Q: What are the two sequences?

A: The target is Rpo4, a subunit of DNA-directed RNA polymerase from Thermococci: MIGRKKLEEHYITIAEAKELLERRHAEGLAENPEEPMFYEARVSLEHAERFAKLKPEQARELKEKLMGLFDWINERIAAKLVDILPEDYLDIRVIFAKEEYMPTPEEAEEIIKVS

The starting design is a 94-residue minibinder: DESERKFYSRNLEVADDIINLAEEFAKEVPEDFKSLLKSSPFKKAFEKARGKIEKAMRNPEEADEDERERVENLIDNLEFEFIEVRRAARRRRQ

Here is the predicted structure of the unmutated complex.
């Protein structure tokens, strides 16, 4: 469930996914109050409720700020950073383990400071 | 094909790198944290990711694009679980 972070052509955070699912639920209630949301969507919303750390507008703002911080932070990486909110360099090393570029300690400090 | 083999091999390397980091962390923490890592969601996430990748590499003709996505998701979850278990261990010591 967590790994399903790409919607259409964009990488989104868990907080943003929560917002979309909540909006879908509200629209469903307006159209069909007895069954506003299909099972798979309800399971996804429950998961997002557990793991979202920021409000969706905060997550969106932070994602954009991170993408502007360094050119090697793309939307996918920024979304991971928002979902995790790294606290130290080891968190950064883990987040970037599968990436081609590994931040220096100084660059990691900038990421942690923004977060 | 060759592209798929490279994909799975790279993700296997990432999973091994994460376990090496966990082992380095375990050397510097109390014995009870080592026990927590062995029985935690992190260990389950690692076993699941590694098992899925190794199976795909043995039977590449059975791998498909959904399998690649599942592997990527398993690695993301492994990263998440490592960070969370490490945070839980630090909070428990407070």

Q: Where do they meet?

A: The binder uses mainly helix 4, with help from helix 1. The target offers hydrophobic Phe51, Ile84, Leu90 and Val94, flanked by basic Lys53, Lys80 and Lys98 and acidic Glu87, Asp88 and Asp91. All structures and outcomes here are computed, not measured. Each round modifies the template, the best design so far, and is judged against it.

Q: What comes of Leu21 to Phe in helix 1, with Phe80 to His in helix 4?

A: The pair is predicted to be neutral, so the template stays. Phe21 trades the target's Leu90 for Arg93. His80 keeps the packing against Phe51, loses Ile2, gains Asp83 and Ile84, and hydrogen-bonds to Lys53 and the Asp83 backbone. These extra contacts bring no net advantage.

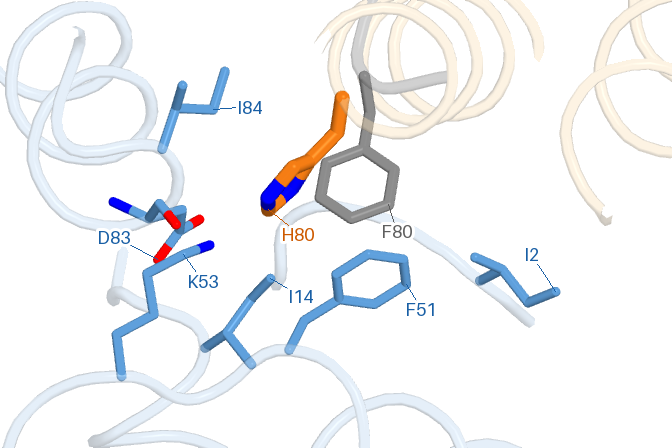
Phe80 to His near target Phe51, Lys53, Asp83 and Ile84, with the old side chain gray, the new one orange and target residues blue. In every panel, a dashed line is a polar contact in that particular model; the text follows the consensus of the predictions, so the two can differ.

Q: And Asp17 to Glu with Glu24 to Asp, both in helix 1?

A: These are predicted to be harmless, but are not kept. Neither original residue holds a steady contact. The longer Glu17 only grazes the target's Arg93, and Asp24 makes no lasting contact either.

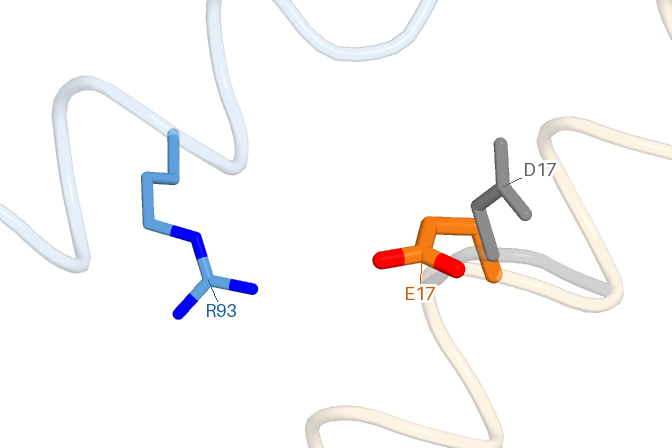
Asp17 to Glu beside target Arg93.

Q: What does Phe80 to Leu do alone?

A: The predicted effect is positive, and Leu80 enters the template. It gives up the target's Ile2, keeps Phe51 and adds Asp83 and Ile84. Nearby, the binder's Asn77 gains a hydrogen bond to His47, while its Glu81 pairs with Arg50 and leans on Phe51. Although binder Ile83 loses Ile95 and Glu84 loses Lys53, leucine seems to fit this hydrophobic patch better than the ring.

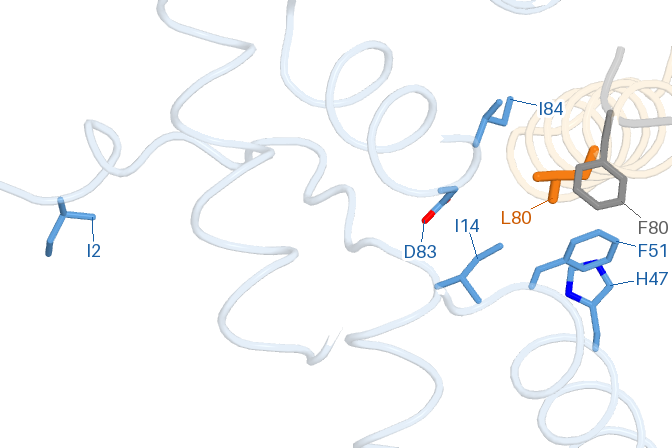
Phe80 to Leu among target Ile2, Phe51, Asp83 and Ile84.

Q: How about Asn77 to Leu with Arg87 to Pro, in helix 4?

A: This is predicted to be strongly deleterious and is dropped; no reliable binding arrangement emerges. Leucine cannot make Asn77's hydrogen bond to the target's His47. Proline removes Arg87's salt bridges to Glu87 and Asp91 and its hydrogen bonds to the Ile84 and Leu85 backbone, and may distort the helix. Either substitution could be responsible.

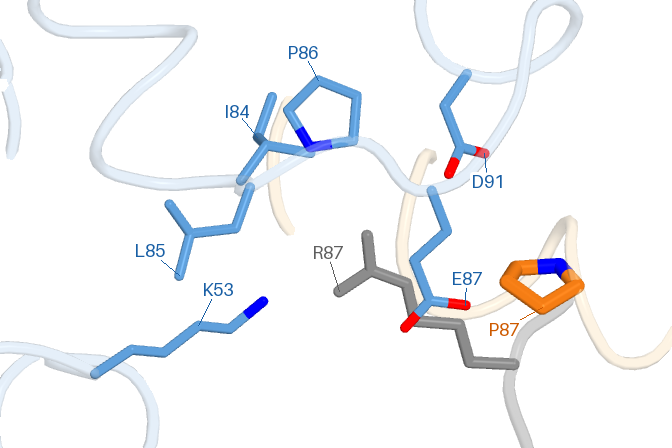
Arg87 to Pro near target Ile84, Leu85, Glu87 and Asp91.

Q: What about Arg10 to Phe in helix 1, with Glu79 to Gln in helix 4?

A: The predicted effect is negligible, and neither is retained. Arg10 hydrogen-bonds to the target backbone at Lys98 and Glu99, whereas Phe10 simply rests against Lys98. Gln79 replaces a salt bridge to Lys80 with a hydrogen bond, stays against Val94 and bonds to its backbone too.

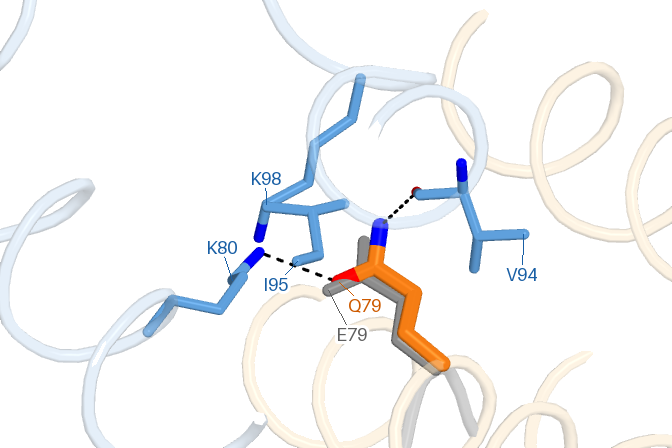
Glu79 to Gln near target Lys80, Val94 and Ile95.

Q: How does Leu21 to Phe fare with Glu72 to Met, in helix 4?

A: The combination is predicted to be neutral, leaving the template alone. Phe21 loses the target's Leu90 without a replacement, and Met72 gives up a faint touch on Lys98. Neither contact appears essential here.

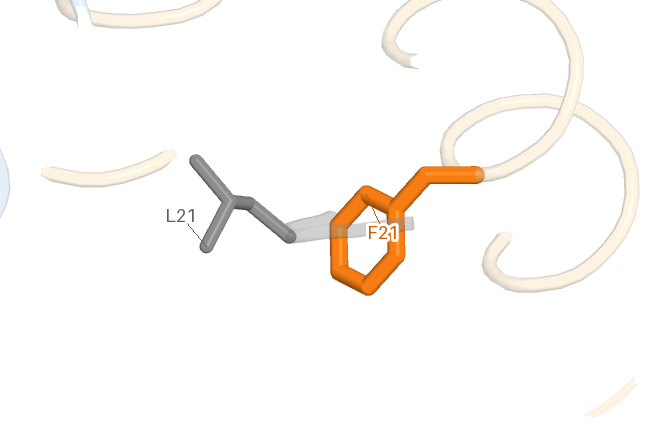
Leu21 to Phe, with the old binder laid onto the new pose and no target residue close enough to draw.

Q: And Glu79 to Arg with Arg86 to Pro, both in helix 4?

A: They are predicted to be very harmful and are discarded, with no trustworthy placement of the binder. Arg79 puts a positive charge where glutamate pairs with the target's Lys80. Pro86 forfeits salt bridges to Asp88 and Asp91 and packing on Leu90, and lacks the backbone NH a helix needs. Repulsion, lost contacts and distortion are all plausible causes.

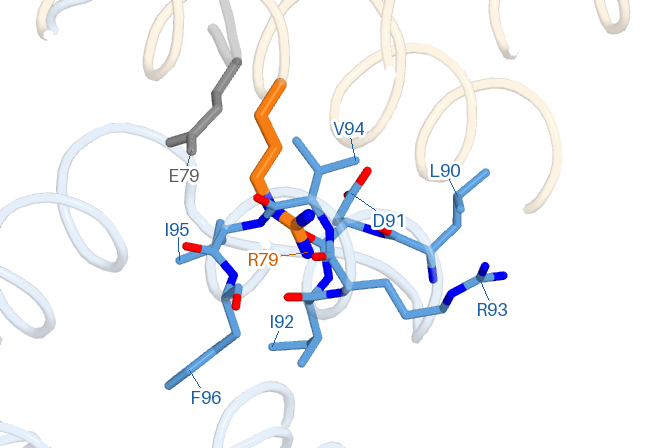
Glu79 to Arg, with the variant laid onto the earlier design's pose near target Arg93, Val94 and Ile95.

Q: What follows from Pro41 to Ile in helix 3, with Glu79 to Tyr?

A: The predicted effect is strongly negative, so both are rejected. Pro41 merely brushes the target's Arg50, and Ile41 holds no contact. Tyr79 still meets Val94 but loses the Lys80 salt bridge, while binder Arg10, Val14 and Asp76 each lose a contact. The bulky ring may push this region apart, though Ile41 could contribute.

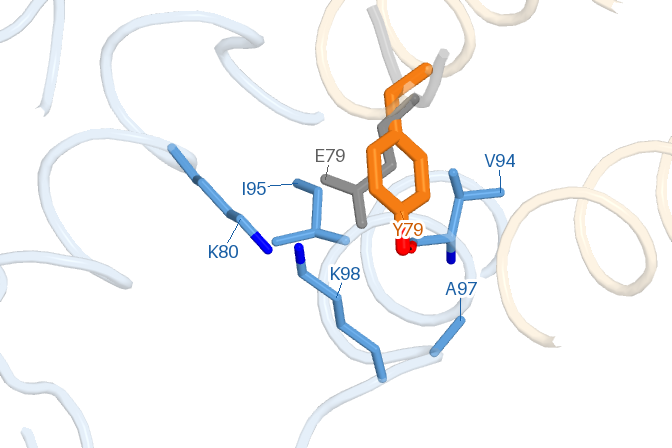
Glu79 to Tyr near target Lys80, Val94, Ala97 and Lys98.

Q: What does Glu79 to Gln do by itself?

A: It is predicted to be harmless, and the template keeps Glu79. The amide again hydrogen-bonds to the target's Lys80 and Val94 backbone while packing against Val94. Those bonds apparently make up for the salt bridge, so a negative charge is not required.

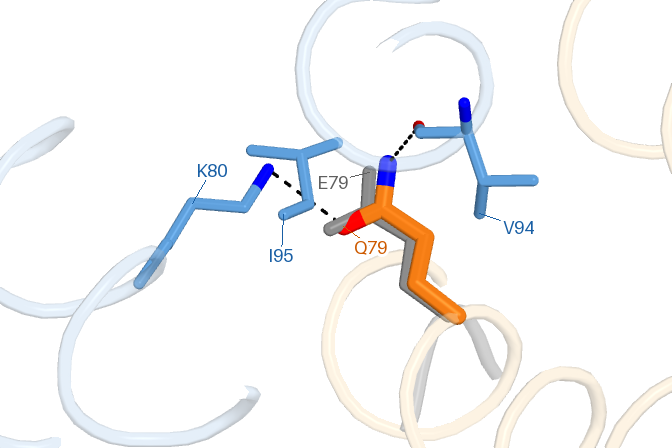
Glu79 to Gln beside target Lys80, Val94 and Ile95.

Q: And Ile83 to Val, in helix 4?

A: This substitution is predicted to be neutral and is not adopted. One carbon shorter, Val83 keeps the target's Ile84 and Asp91 but no longer reaches Val94. The binder's Phe82 picks up Leu90 while Arg10 loses Glu99, perhaps an even trade.

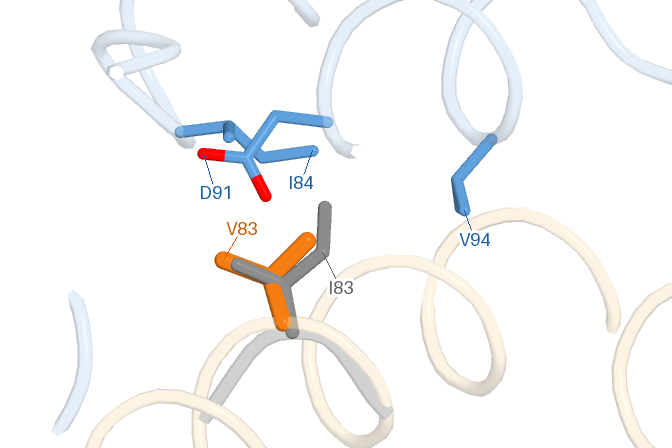
Ile83 to Val among target Ile84, Asp91 and Val94.

Q: What about Glu79 to Asp with Glu84 to Leu, also in helix 4?

A: The pair is predicted to be highly deleterious and is abandoned. Yet Asp79 keeps the target's Lys80 and Val94, and Leu84 touches Phe51 just as glutamate does. Binder Arg10 loses Glu99 and Glu81 loses Phe51, but the contacts do not explain so large a drop.

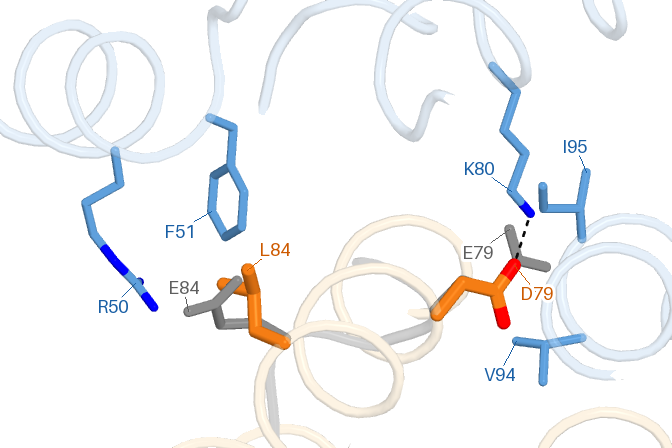
Glu79 to Asp and Glu84 to Leu near target Phe51, Lys80 and Val94.

Q: How does Glu79 to Tyr fare with Leu80 to Gln?

A: Together they are predicted to be very harmful, and the template stands. Tyr79 again loses the target's Lys80. Gln80 keeps Phe51 and hydrogen-bonds to His47, but leaves Asp83 and Ile84. Helix 1 also loses contacts with Leu90, Ala97 and Glu99. Both tyrosine variants fare badly, which casts suspicion on the ring without clearing Gln80.

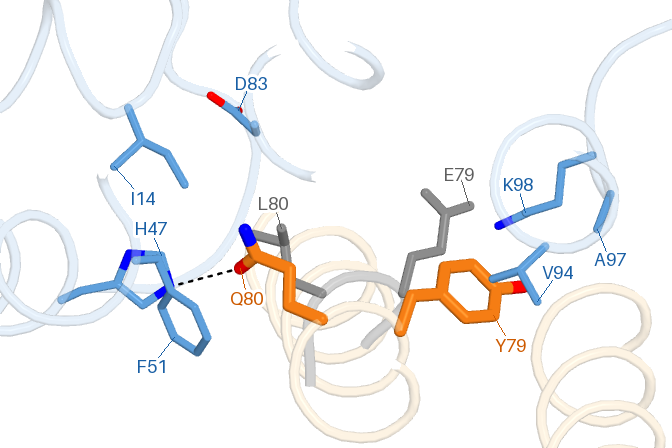
Leu80 to Gln and Glu79 to Tyr near target His47, Phe51, Asp83 and Val94.

Q: And Leu21 to Val with Glu72 to Ala?

A: The predicted effect is about nil, so neither carries forward. Val21 still reaches the target's Leu90, and Ala72 hydrogen-bonds to Lys98 through its backbone, which needs no particular side chain. Both positions seem tolerant.

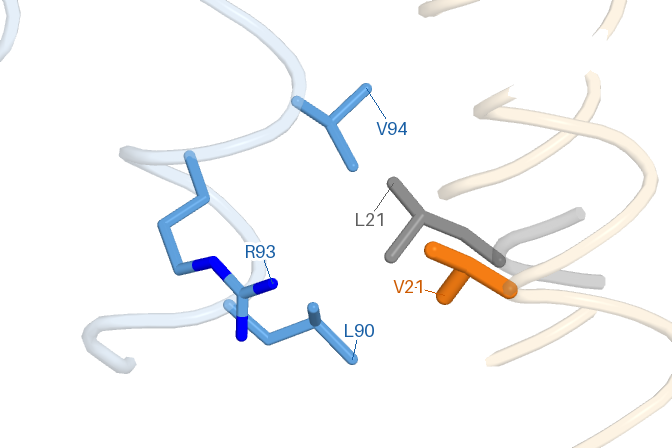
Leu21 to Val near target Leu90, Arg93 and Val94.

Q: What happens with Leu80 to Val and Glu84 to Thr?

A: This is predicted to be deleterious and is set aside. Val80 keeps only the target's Ile84, Thr84 loses Phe51, and binder Asn77 and Glu81 let go of His47, Arg50 and Phe51. A new salt bridge from binder Arg91 to Glu87 does not compensate. The shorter, beta-branched side chains probably leave the Phe51 patch underfilled.

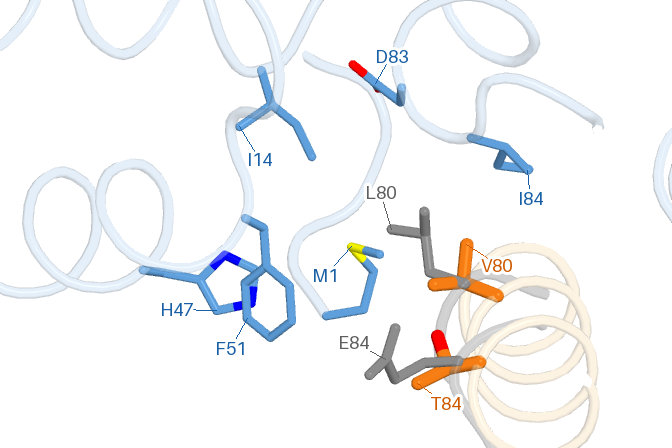
Leu80 to Val and Glu84 to Thr near target His47, Phe51, Asp83 and Ile84.

Q: What about Ile83 to Val together with Arg86 to Lys?

A: The pair is predicted to be helpful, and both join the template. Val83 again releases the target's Val94, while Lys86 preserves arginine's salt bridges to Asp88 and Asp91 and its packing on Leu90. Binder Arg10 and Asp76 each lose a contact, but Leu21 gains Arg93 and Val94, and Glu24 pairs with Arg93. The slimmer side chains may let helix 1 settle closer. Since Val83 alone is neutral, Lys86 probably matters, by itself or in combination.

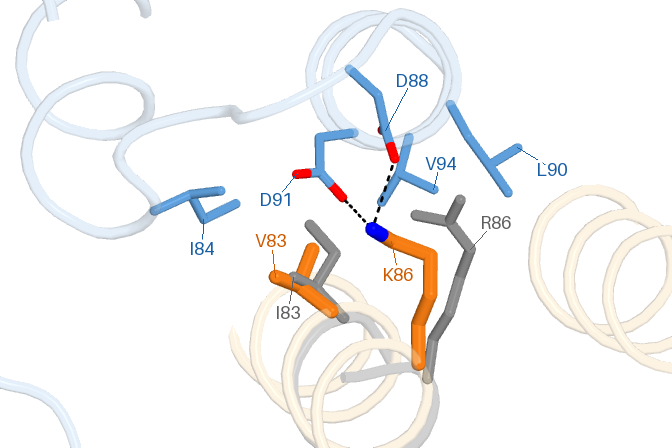
Arg86 to Lys and Ile83 to Val near target Ile84, Asp88, Leu90 and Asp91.

Q: And Arg90 to Lys, farther along helix 4?

A: It is predicted to be neutral, so Arg90 remains. Both residues form a salt bridge with the target's Asp88, suggesting that either positive group serves.

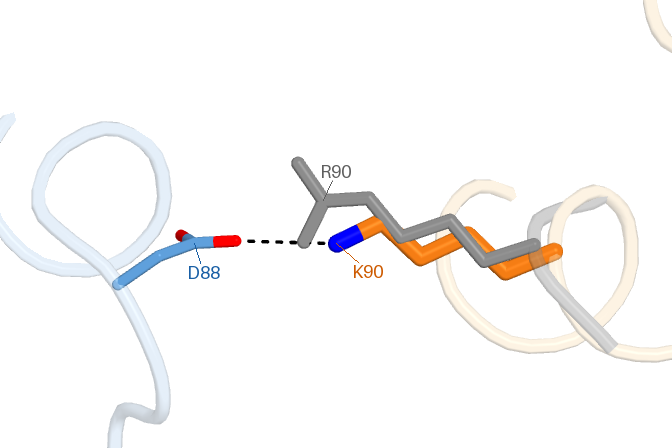
Arg90 to Lys beside target Asp88.

Q: What does Glu79 to Gln do on this template?

A: Here it is predicted to be beneficial and is kept. Gln79 trades the salt bridge for a hydrogen bond to the target's Lys80, stays against Val94, and now bonds to the backbone of both Val94 and Ile95. Binder Ile18 also reaches Val94. An amide can donate hydrogen bonds where a carboxylate cannot, and Val83 and Lys86 may position it to exploit that more fully.

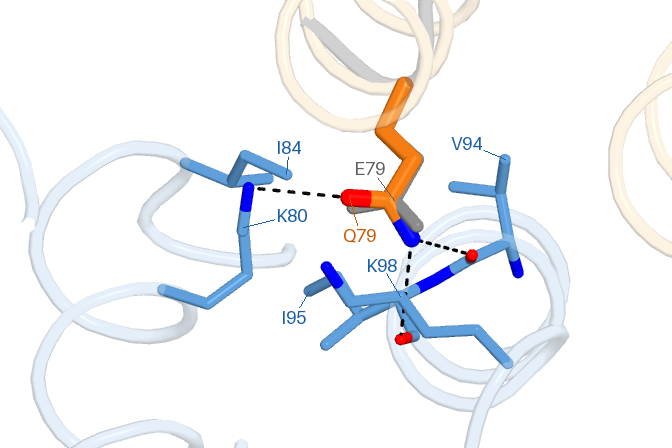
Glu79 to Gln near target Lys80, Val94 and Ile95.

Q: How about Glu72 to Asp?

A: The predicted effect is negligible, and Glu72 stays. Asp72 turns a glancing contact with the target's Lys98 into a salt bridge, which may add little because binder Asp76 already pairs with that lysine.

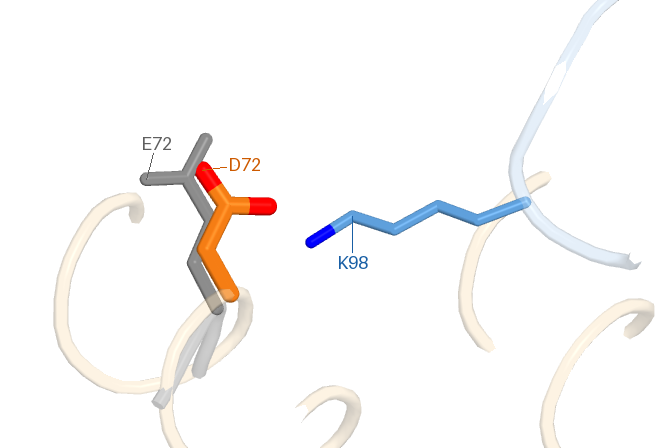
Glu72 to Asp beside target Lys98.

Q: Which design comes out best overall?

A: The one carrying Gln79, Leu80, Val83 and Lys86, predicted to be far better than the start, with a confidently modelled interface: DESERKFYSRNLEVADDIINLAEEFAKEVPEDFKSLLKSSPFKKAFEKARGKIEKAMRNPEEADEDERERVENLIDNLQLEFVEVKRAARRRRQ

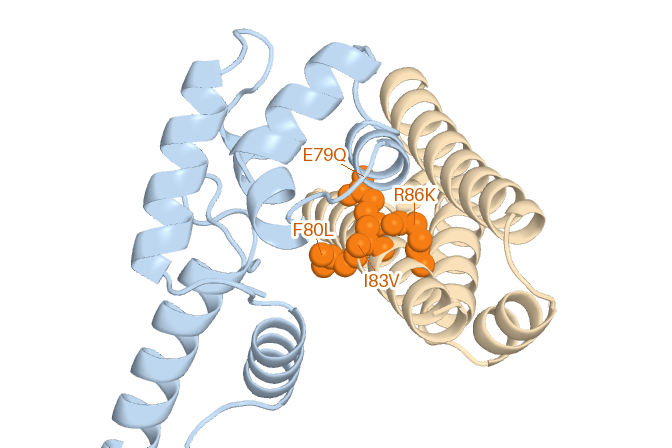
The whole final complex, with the target pale blue, the binder pale orange and side chains that differ from the start as orange spheres.

Q: What does this target want from a binder?

A: The predictions favor an intact helix 4 with a moderately sized hydrophobic center: leucine at binder position 80 against the target's Phe51 and Ile84, and a small aliphatic residue at 83. Position 79 suits glutamine, linking Lys80 to the Val94 and Ile95 backbone, though its advantage appears only with Val83 and Lys86 present.

Around that center, they favor complementary polar groups. Binder Lys86, Arg87 and a basic residue at 90 meet the target's acidic Glu87, Asp88 and Asp91. Binder Asp76 faces the lysines, Asn77 meets His47, and Glu81 meets Arg50. Helix 1 adds hydrophobic cover over Leu90 and Val94, while positions 21 and 72 tolerate variety.

They disfavor proline at binder positions 86 and 87, tyrosine, arginine or aspartate at 79, glutamine or valine at 80, and leucine or threonine at 84. Each of these appears only in a paired substitution, so the individual blame remains uncertain.